# Designing a minibinder against a DUF1284 protein

The target is a DUF1284 domain-containing protein from the Brucellaceae, possibly represented here by a single domain. Its site combines a helical surface with neighbouring loops, and the binder is a helical protein of 68 residues. All structures and outcomes described here are computed, and none has been tested in the laboratory.

Target sequence: MTIHLRGHHLLCMLTYIGKGYSPFFVENYDQIAEALSHGTVITLVNGPDDICAPLLCEENCHCHNASVILRDQAALEDISTLLGVRLQSGSKFILNSQLLQKLRAAFSQNTIRSACKGCQWAALCTDIAQNSAYRHVKIQCTDMV

Starting binder: NRERRMRELLERVRREIREFMRRNPGMSREDLYDLMFELSAKYSAGYDHEEVDYAMNRAAMEFLRLFQ

Co-folded model of the target and the binder:
């Protein structure tokens, strides 16, 4: 079983605190966060992903917006540079504690956040990462070393 | 126009946050997180995503600084 994620959700998930667009959206995201925390394989996709799925039935779905697709591209470029690998649609990997820590450290330093520019949550996500020190985030990998 | 609507929404969001803080003087930064998600959901029905993006991000910048 794999979780399909679009590019900019690799950033949003780092600061996910159990809140979002609707109760149905949050219920779905909580389940995804649980799966990612236990090492479920991520498959990168273009366009709407598993986090978007509840929004596809809603009146104001913007998961296909060109601006969101551009955010995905920017996120994958930044993360690929950080990790020294090429991430693209179809890439598969798991979110272990080492990778998660590396992503969160870079996120706090604002070195992988090209995709966050202009996002309604940019300032909130900065506060979670820097001032709240990720205290209430839902994705926490419990690697058994 | 879009610029006017963005400013109008920002002012509406500012008013709601100020009123909430007045009613809840001991609130935490996490309570403000919750409020921001509620306001985003509330105004997403009446404004397009760019208008909501502008207003919510600007309001968050202004009010989160109060907890530093």
């Amino acid at each position: 079983m794999t979780i399909h994620l679009r590019g900019h959700h690799l950033l949003c998930m780092l600061t996910y605190i159990g809140k979002g667009y609707s109760p149905f959206f949050v219920e779905n995201y909580d389940q995804i966060a649980e799966a990612l925390s236990h090492g479920t394989v991520i498959t990168l996709v273009n366009g709407p992903d598993d986090i978007c799925a509840p929004l596809l039935c809603e009146e104001n779905c913007h998961c296909h917006n060109a601006s969101v697709i551009l955010r995905d591209q920017a996120a994958l470029e930044d993360i690929s540079t950080l990790l020294g690998v090429r991430l693209q649609s179809g890439s598969k990997f798991i979110l272990n504690s080492q990778l998660l820590q590396k992503l969160r450290a870079a996120f706090s330093q604002n070195t992988i956040r090209s995709a966050c520019k202009g996002c309604q949550w940019a300032a909130l996500c900065t506060d979670i990462a820097q001032n709240s020190a990720y205290r209430h985030v839902k994705i926490q990998c419990t690697d058994m070393v | 126009n879009r610029e006017r609507r963005m400013r109008e929404l920002l002012e509406r969001v500012r008013r709601e946050i100020r009123e909430f803080m007045r009613r809840n003087p001991g609130m935490s930064r996490e309570d403000l997180y919750d409020l921001m998600f509620e306001l985003s959901a509330k105004y997403s029905a009446g404004y397009d995503h760019e208008e909501v993006d502008y207003a919510m991000n600007r309001a968050a910048m202004e009010f989160l600084r109060l907890f530093q």

The target's helical surface presents Trp121, Ala123, Leu124, Asp127 and Ile128, while its loops contribute Lys19, Gly20, Gln120 and His136. The binder's second helix lays Tyr33 and Phe37 across this site, and its third meets the target's Gln120 through Asp53, Met56 and Asn57. Each candidate is made from, and compared with, the current lead, initially the starting binder.

## 1. E30D, D53N, M56T and N57V

This candidate is predicted to bind much more weakly. The binder's Asp30 preserves the old contacts, but neutral Asn53 loses the salt bridge to the target's Arg71, and Val57 no longer hydrogen-bonds to the target's backbone. The pose shifts, with binder positions 53 and 56 leaving the target's Gln120 for its Lys19.

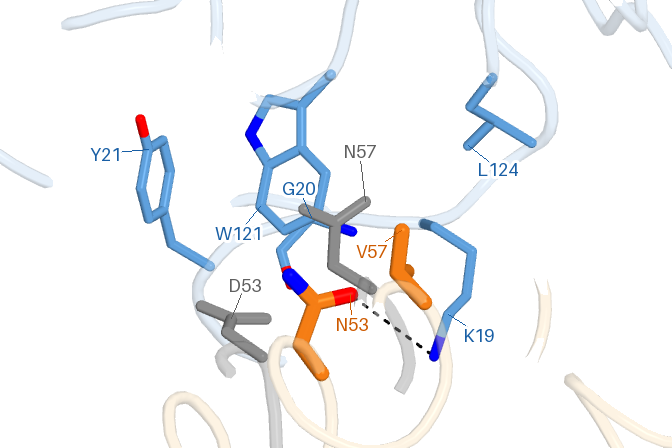
D53N and N57V near Lys19 and Trp121, with the old binder laid onto the new pose, old side chains gray, new ones orange and target residues blue. Each close-up shows one of several predicted models, with close polar atoms joined by dashes; the discussion ignores those that don't recur across predictions.

## 2. E30Y, M56H, L64R and Q68S

Together these substitutions are predicted to weaken binding greatly. The starting residues include Glu30, paired with the target's Arg135, and Met56 and Leu64, resting against its Gln120 and Asp127. The candidate cannot be placed reliably, so contacts cannot identify the cause.

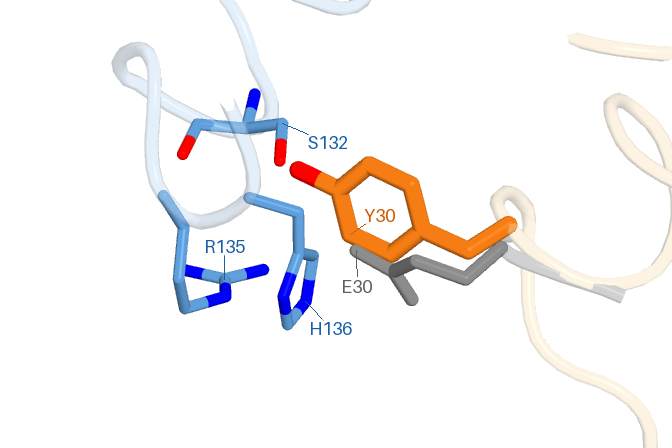
E30Y near the target's Arg135 and His136, with the variant laid onto the earlier pose.

## 3. N57G and L64V

The pair is predicted to bind far worse. The binder's Val64 still reaches the target's Asp127 and adds Leu124, but Gly57 loses the hydrogen bonds to the target's Gln120 and Ala123. That loss, perhaps compounded by glycine's tendency to loosen helices, is the likelier explanation.

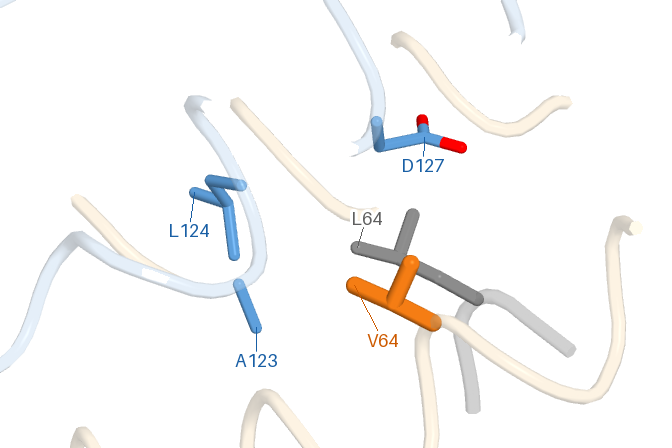
L64V beside the target's Ala123, Leu124 and Asp127.

## 4. D53Q and Q68M

Binding is predicted to weaken sharply. The binder's position 68 only grazes the target's Asn131 before and after. Its Gln53, longer than aspartate and uncharged, gives up the target's Arg71 and the hydrogen bond to the Gln120 backbone, which probably matters more.

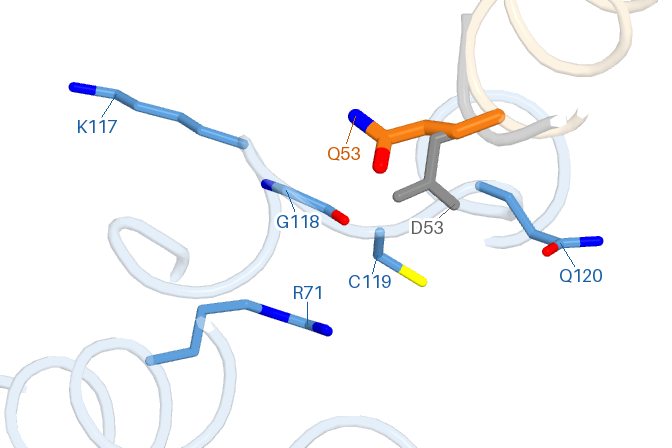
D53Q near the target's Arg71, Cys119 and Gln120.

## 5. M56K, N57D, L64Q and Q68E

This combination is predicted to bind far more weakly, and no dependable pose emerges. The binder's hydrophobic Met56 and Leu64, formerly against the target's Gln120 and Asp127, both become polar, but the effects of the individual substitutions cannot be separated.

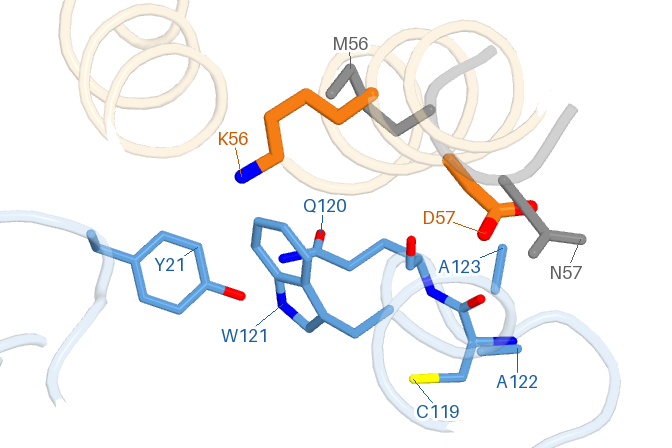
N57D and M56K near the target's Gln120, Trp121 and Ala123.

## 6. N57D and M61A

These substitutions are predicted to strengthen binding, and both enter the current lead. The binder's Asp57, similar in shape to asparagine, retains the backbone-to-backbone hydrogen bond with the target's Gln120 and the bond to the Ala123 backbone. Its Ala61 only brushes the target's Ala123, where methionine made fuller contact. A negative charge may suit the backbone amides at the start of this target helix, but the contacts do not explain the gain or apportion it.

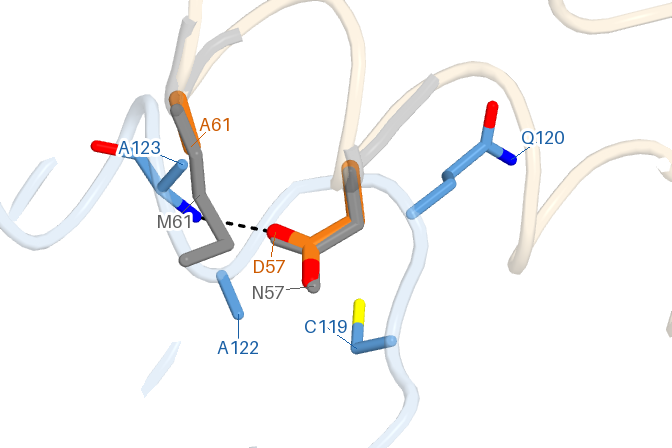
N57D and M61A beside the target's Gln120 and Ala123.

## 7. R29H and D53Q

Against the new lead, this candidate is predicted to bind much worse. The binder's His29 exchanges a salt bridge with the target's Asp127 for a hydrogen bond to Ser132. Its Gln53 bonds to the backbone of the target's Gly118 instead of Gln120 and, as in candidate 4, the binder's Met56 loses contact with Gln120.

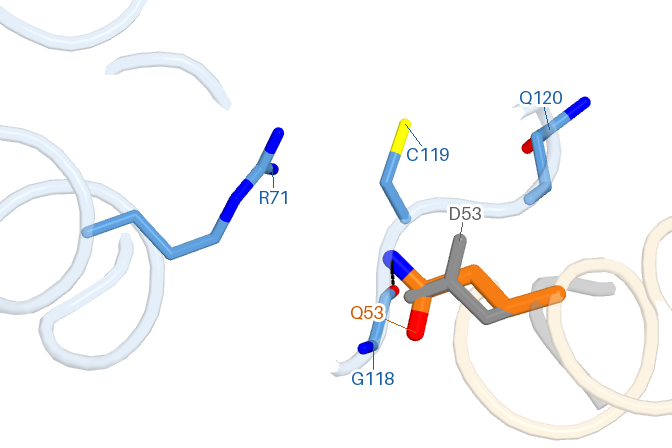
D53Q near the target's Gly118, Cys119 and Gln120.

## 8. M36Q, F37G, S44N and A45I

The set is predicted to weaken binding severely. The binder's Gln36 and Asn44 gain hydrogen bonds involving the target's Gln120 and Asn60, and its Ile45 skims that Asn60. However, Gly37 removes the ring that lay against the target's Lys19, Gly20 and Trp121, probably leaving a gap that the new bonds cannot offset.

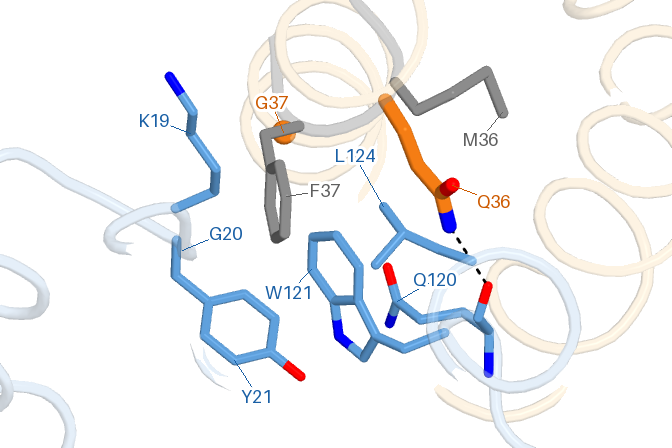
F37G and M36Q near the target's Lys19, Gly20, Trp121 and Leu124.

## 9. D34W and H49L

This pair is predicted to bind more weakly. The binder's Leu49 rests against the target's His62 as histidine did. Its Trp34 still touches the target's Lys19 but cannot form aspartate's salt bridge, suggesting that charge serves better than bulk here.

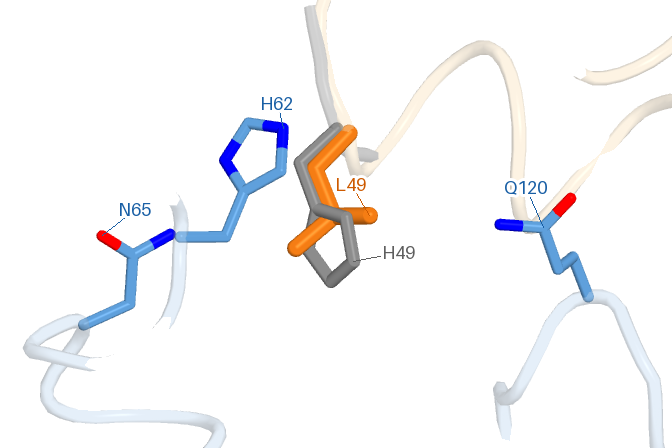
H49L beside the target's His62 and Asn65.

## 10. R29H and F37H

These substitutions are predicted to weaken binding. The binder's His29 offers the target's Asp127 a hydrogen bond in place of a salt bridge. Its His37 keeps phenylalanine's neighbours but is smaller and more polar, so either change could be responsible.

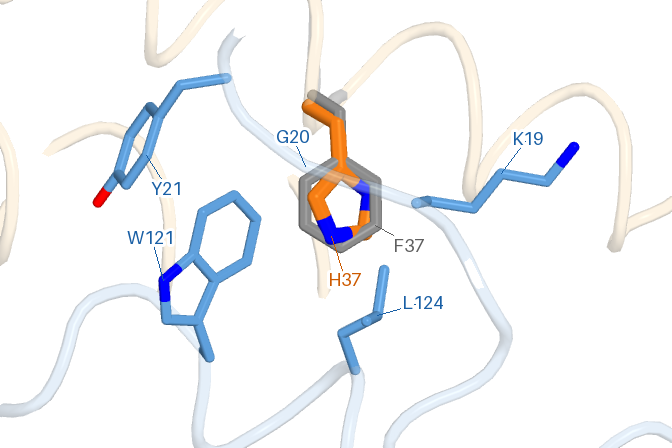
F37H against the target's Lys19, Gly20 and Trp121.

## 11. Y33M and M36D

The candidate is predicted to bind far worse and has no trustworthy pose. In the lead, the binder's Tyr33 nestles among the target's Ile17, Leu124 and Ile128 while hydrogen-bonding to Asp127 and Ser132. Methionine lacks both ring and hydroxyl, and the binder's Asp36 would bring a charge near the target's hydrophobic Trp121 and Leu124. Both plausibly contribute.

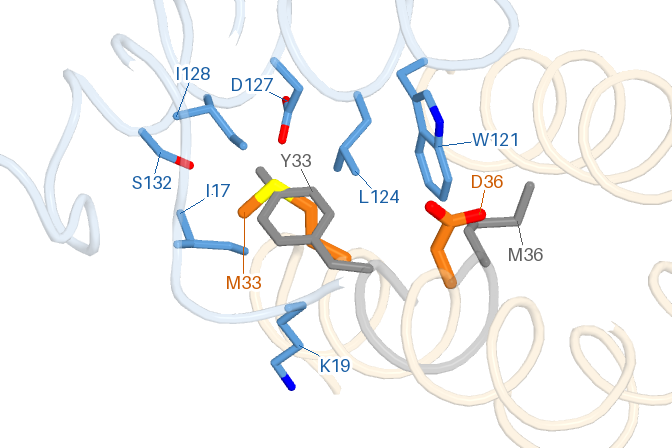
Y33M and M36D near the target's Ile17, Trp121, Leu124 and Asp127.

## 12. R29E and V52R

Binding is predicted to weaken. The binder's position 52 remains at the fringe of the target's Gln120. Its Glu29 replaces a salt bridge with a like charge beside the target's Asp127, and its Tyr33 loses the bond to Ser132. Repulsion is the likely cause.

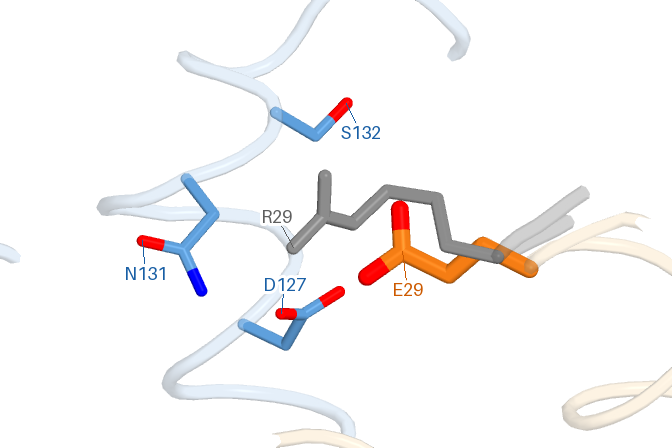
R29E near the target's Asp127 and Ser132.

## 13. E30R, D57E, A60Q and Q68N

This candidate is predicted to bind much more weakly, with its placement left uncertain. The binder's Arg30 would put a positive charge near the target's Arg135, and its Glu57 lengthens a side chain fitted against the target's backbone, but neither explanation can be confirmed.

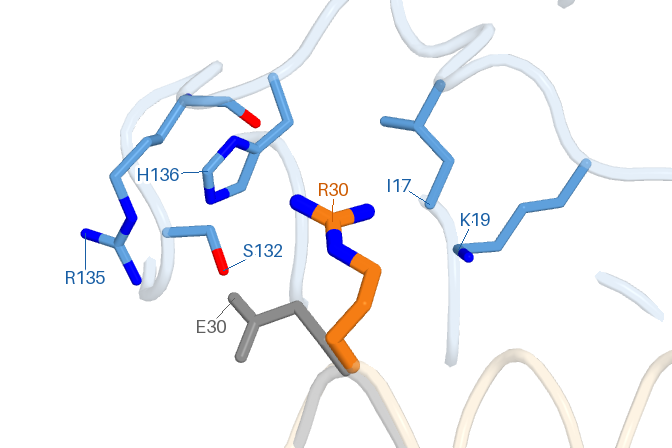
E30R near the target's Arg135 and His136, with the variant laid onto the earlier pose.

## 14. S44R and H49F

The two substitutions are predicted to weaken binding. The binder's Arg44 reaches the target's Tyr21, and its Phe49 contacts the target's Asn60 as well as His62. These added contacts do not explain the decline.

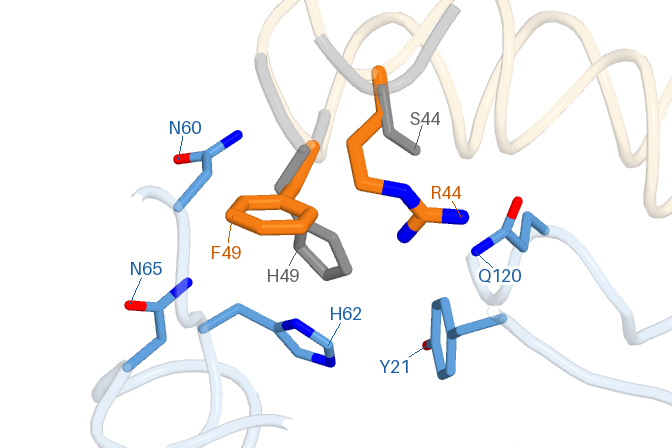
H49F and S44R near the target's Tyr21, Asn60 and His62.

## 15. E30N, S40N, A41T and D53V

The combination is predicted to bind far worse. The binder's Asn40 keeps serine's contacts, but Asn30 moves from the target's His136 to Lys19, and Thr41 leaves the target's Tyr21. The binder's Val53 and Asp57 both lose their bonds to the backbone of the target's Gln120, probably a large part of the cost.

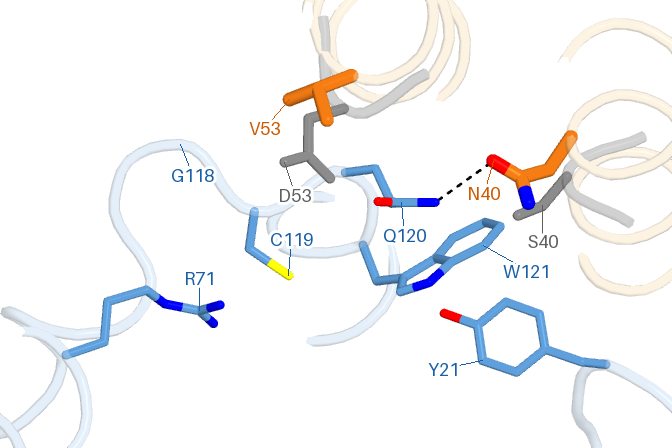
D53V and S40N near the target's Gly118, Gln120 and Trp121.

## 16. Y33Q, A41N, V52I and D53A

This set is predicted to weaken binding greatly. The binder's Gln33 preserves tyrosine's hydrogen bonds but none of its hydrophobic packing, and with Ala53 the backbone bonds to the target's Gln120 disappear again. New contacts from the binder's Asn41 to the target's Gly20, and from Ile52 to Gln120, apparently fail to compensate.

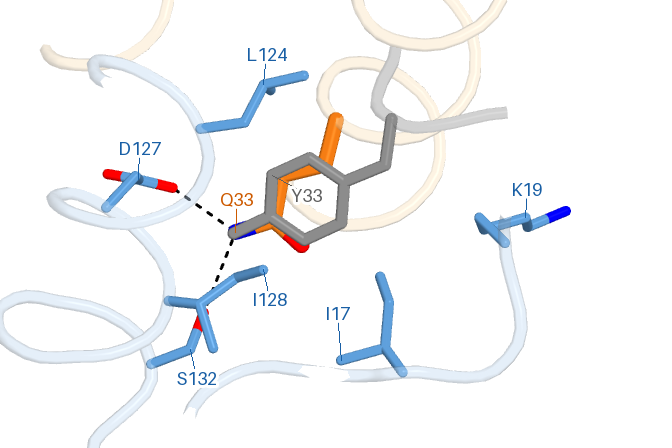
Y33Q among the target's Ile17, Leu124, Asp127 and Ser132.

## 17. E30Y, S44R, H49E and V52R

This candidate is predicted to bind more tightly and becomes the current lead, carrying all four substitutions. The binder's Tyr30 spans the target's Ser132 and His136. Its Arg44 lies along the target's Tyr21 and forms a salt bridge with Glu58, absent in candidate 14. Its Glu49 trades contact with the target's His62 for a hydrogen bond to Asn65, while Arg52 stays peripheral. Three of these substitutions appeared in unsuccessful candidates, so context seems to matter, and none can take sole credit.

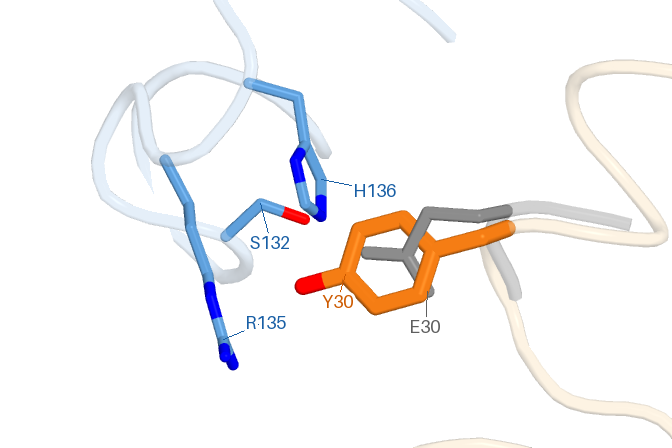
E30Y beside the target's Ser132 and His136.

## 18. A60F and A61R

Binding is predicted to stay about the same, and the lead is retained. The binder's Phe60 covers the target's Ala123, Leu124 and Asp127, and its Arg61 leans on Ala123. Its Met36 loses contact with the target's Leu124, however, so the added bulk may partly just replace existing packing.

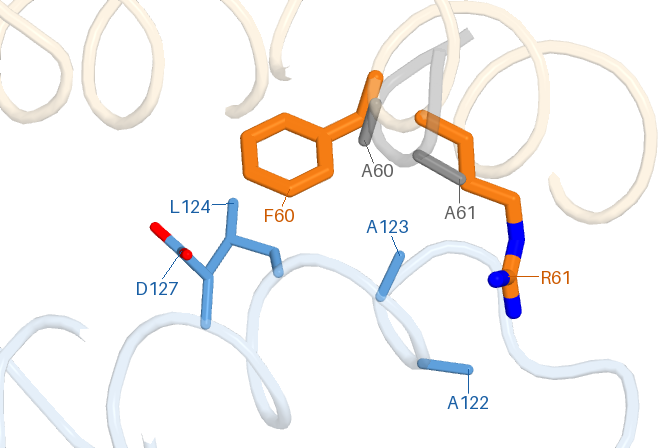
A60F and A61R near the target's Ala123, Leu124 and Asp127.

## What the target wants from a binder

The best design is candidate 17, which carries E30Y, S44R, H49E, V52R, N57D and M61A. It has a confidently modelled interface and is predicted to bind better than the starting binder.

Final binder: NRERRMRELLERVRREIREFMRRNPGMSRYDLYDLMFELSAKYRAGYDEEERDYAMDRAAAEFLRLFQ

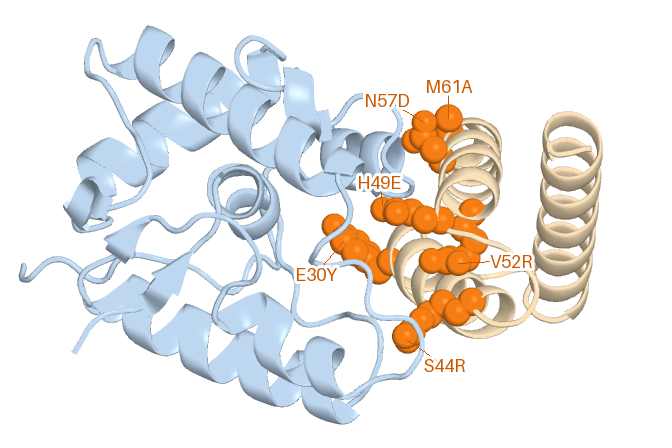
The final complex, with the target pale blue, the binder pale orange and the side chains that differ from the start as orange spheres.

Because the substitutions came in groups, preferences at single positions are inferences. The predictions favor an aromatic centre on the binder: Tyr33 supplies packing and hydrogen bonds around the target's Leu124 and Asp127, and Phe37 lies between its Lys19 and Trp121. They also favor short polar side chains at the target's Gln120, namely the binder's Ser40, Asp53 and Asp57, with Met56 alongside.

Around this centre, the predictions favor complementary charges, pairing the binder's Arg29, Asp34, Arg44 and Asp53 with the target's Asp127, Lys19, Glu58 and Arg71, respectively. The binder's Tyr30 and Glu49 extend the edges in the best combination, while extra bulk at its positions 60 and 61 brings no predicted gain.

The changes to avoid on the binder are removing the rings at 33 or 37, replacing Asp53, placing glycine or valine at 57, and setting a negative charge at 29 beside the target's Asp127.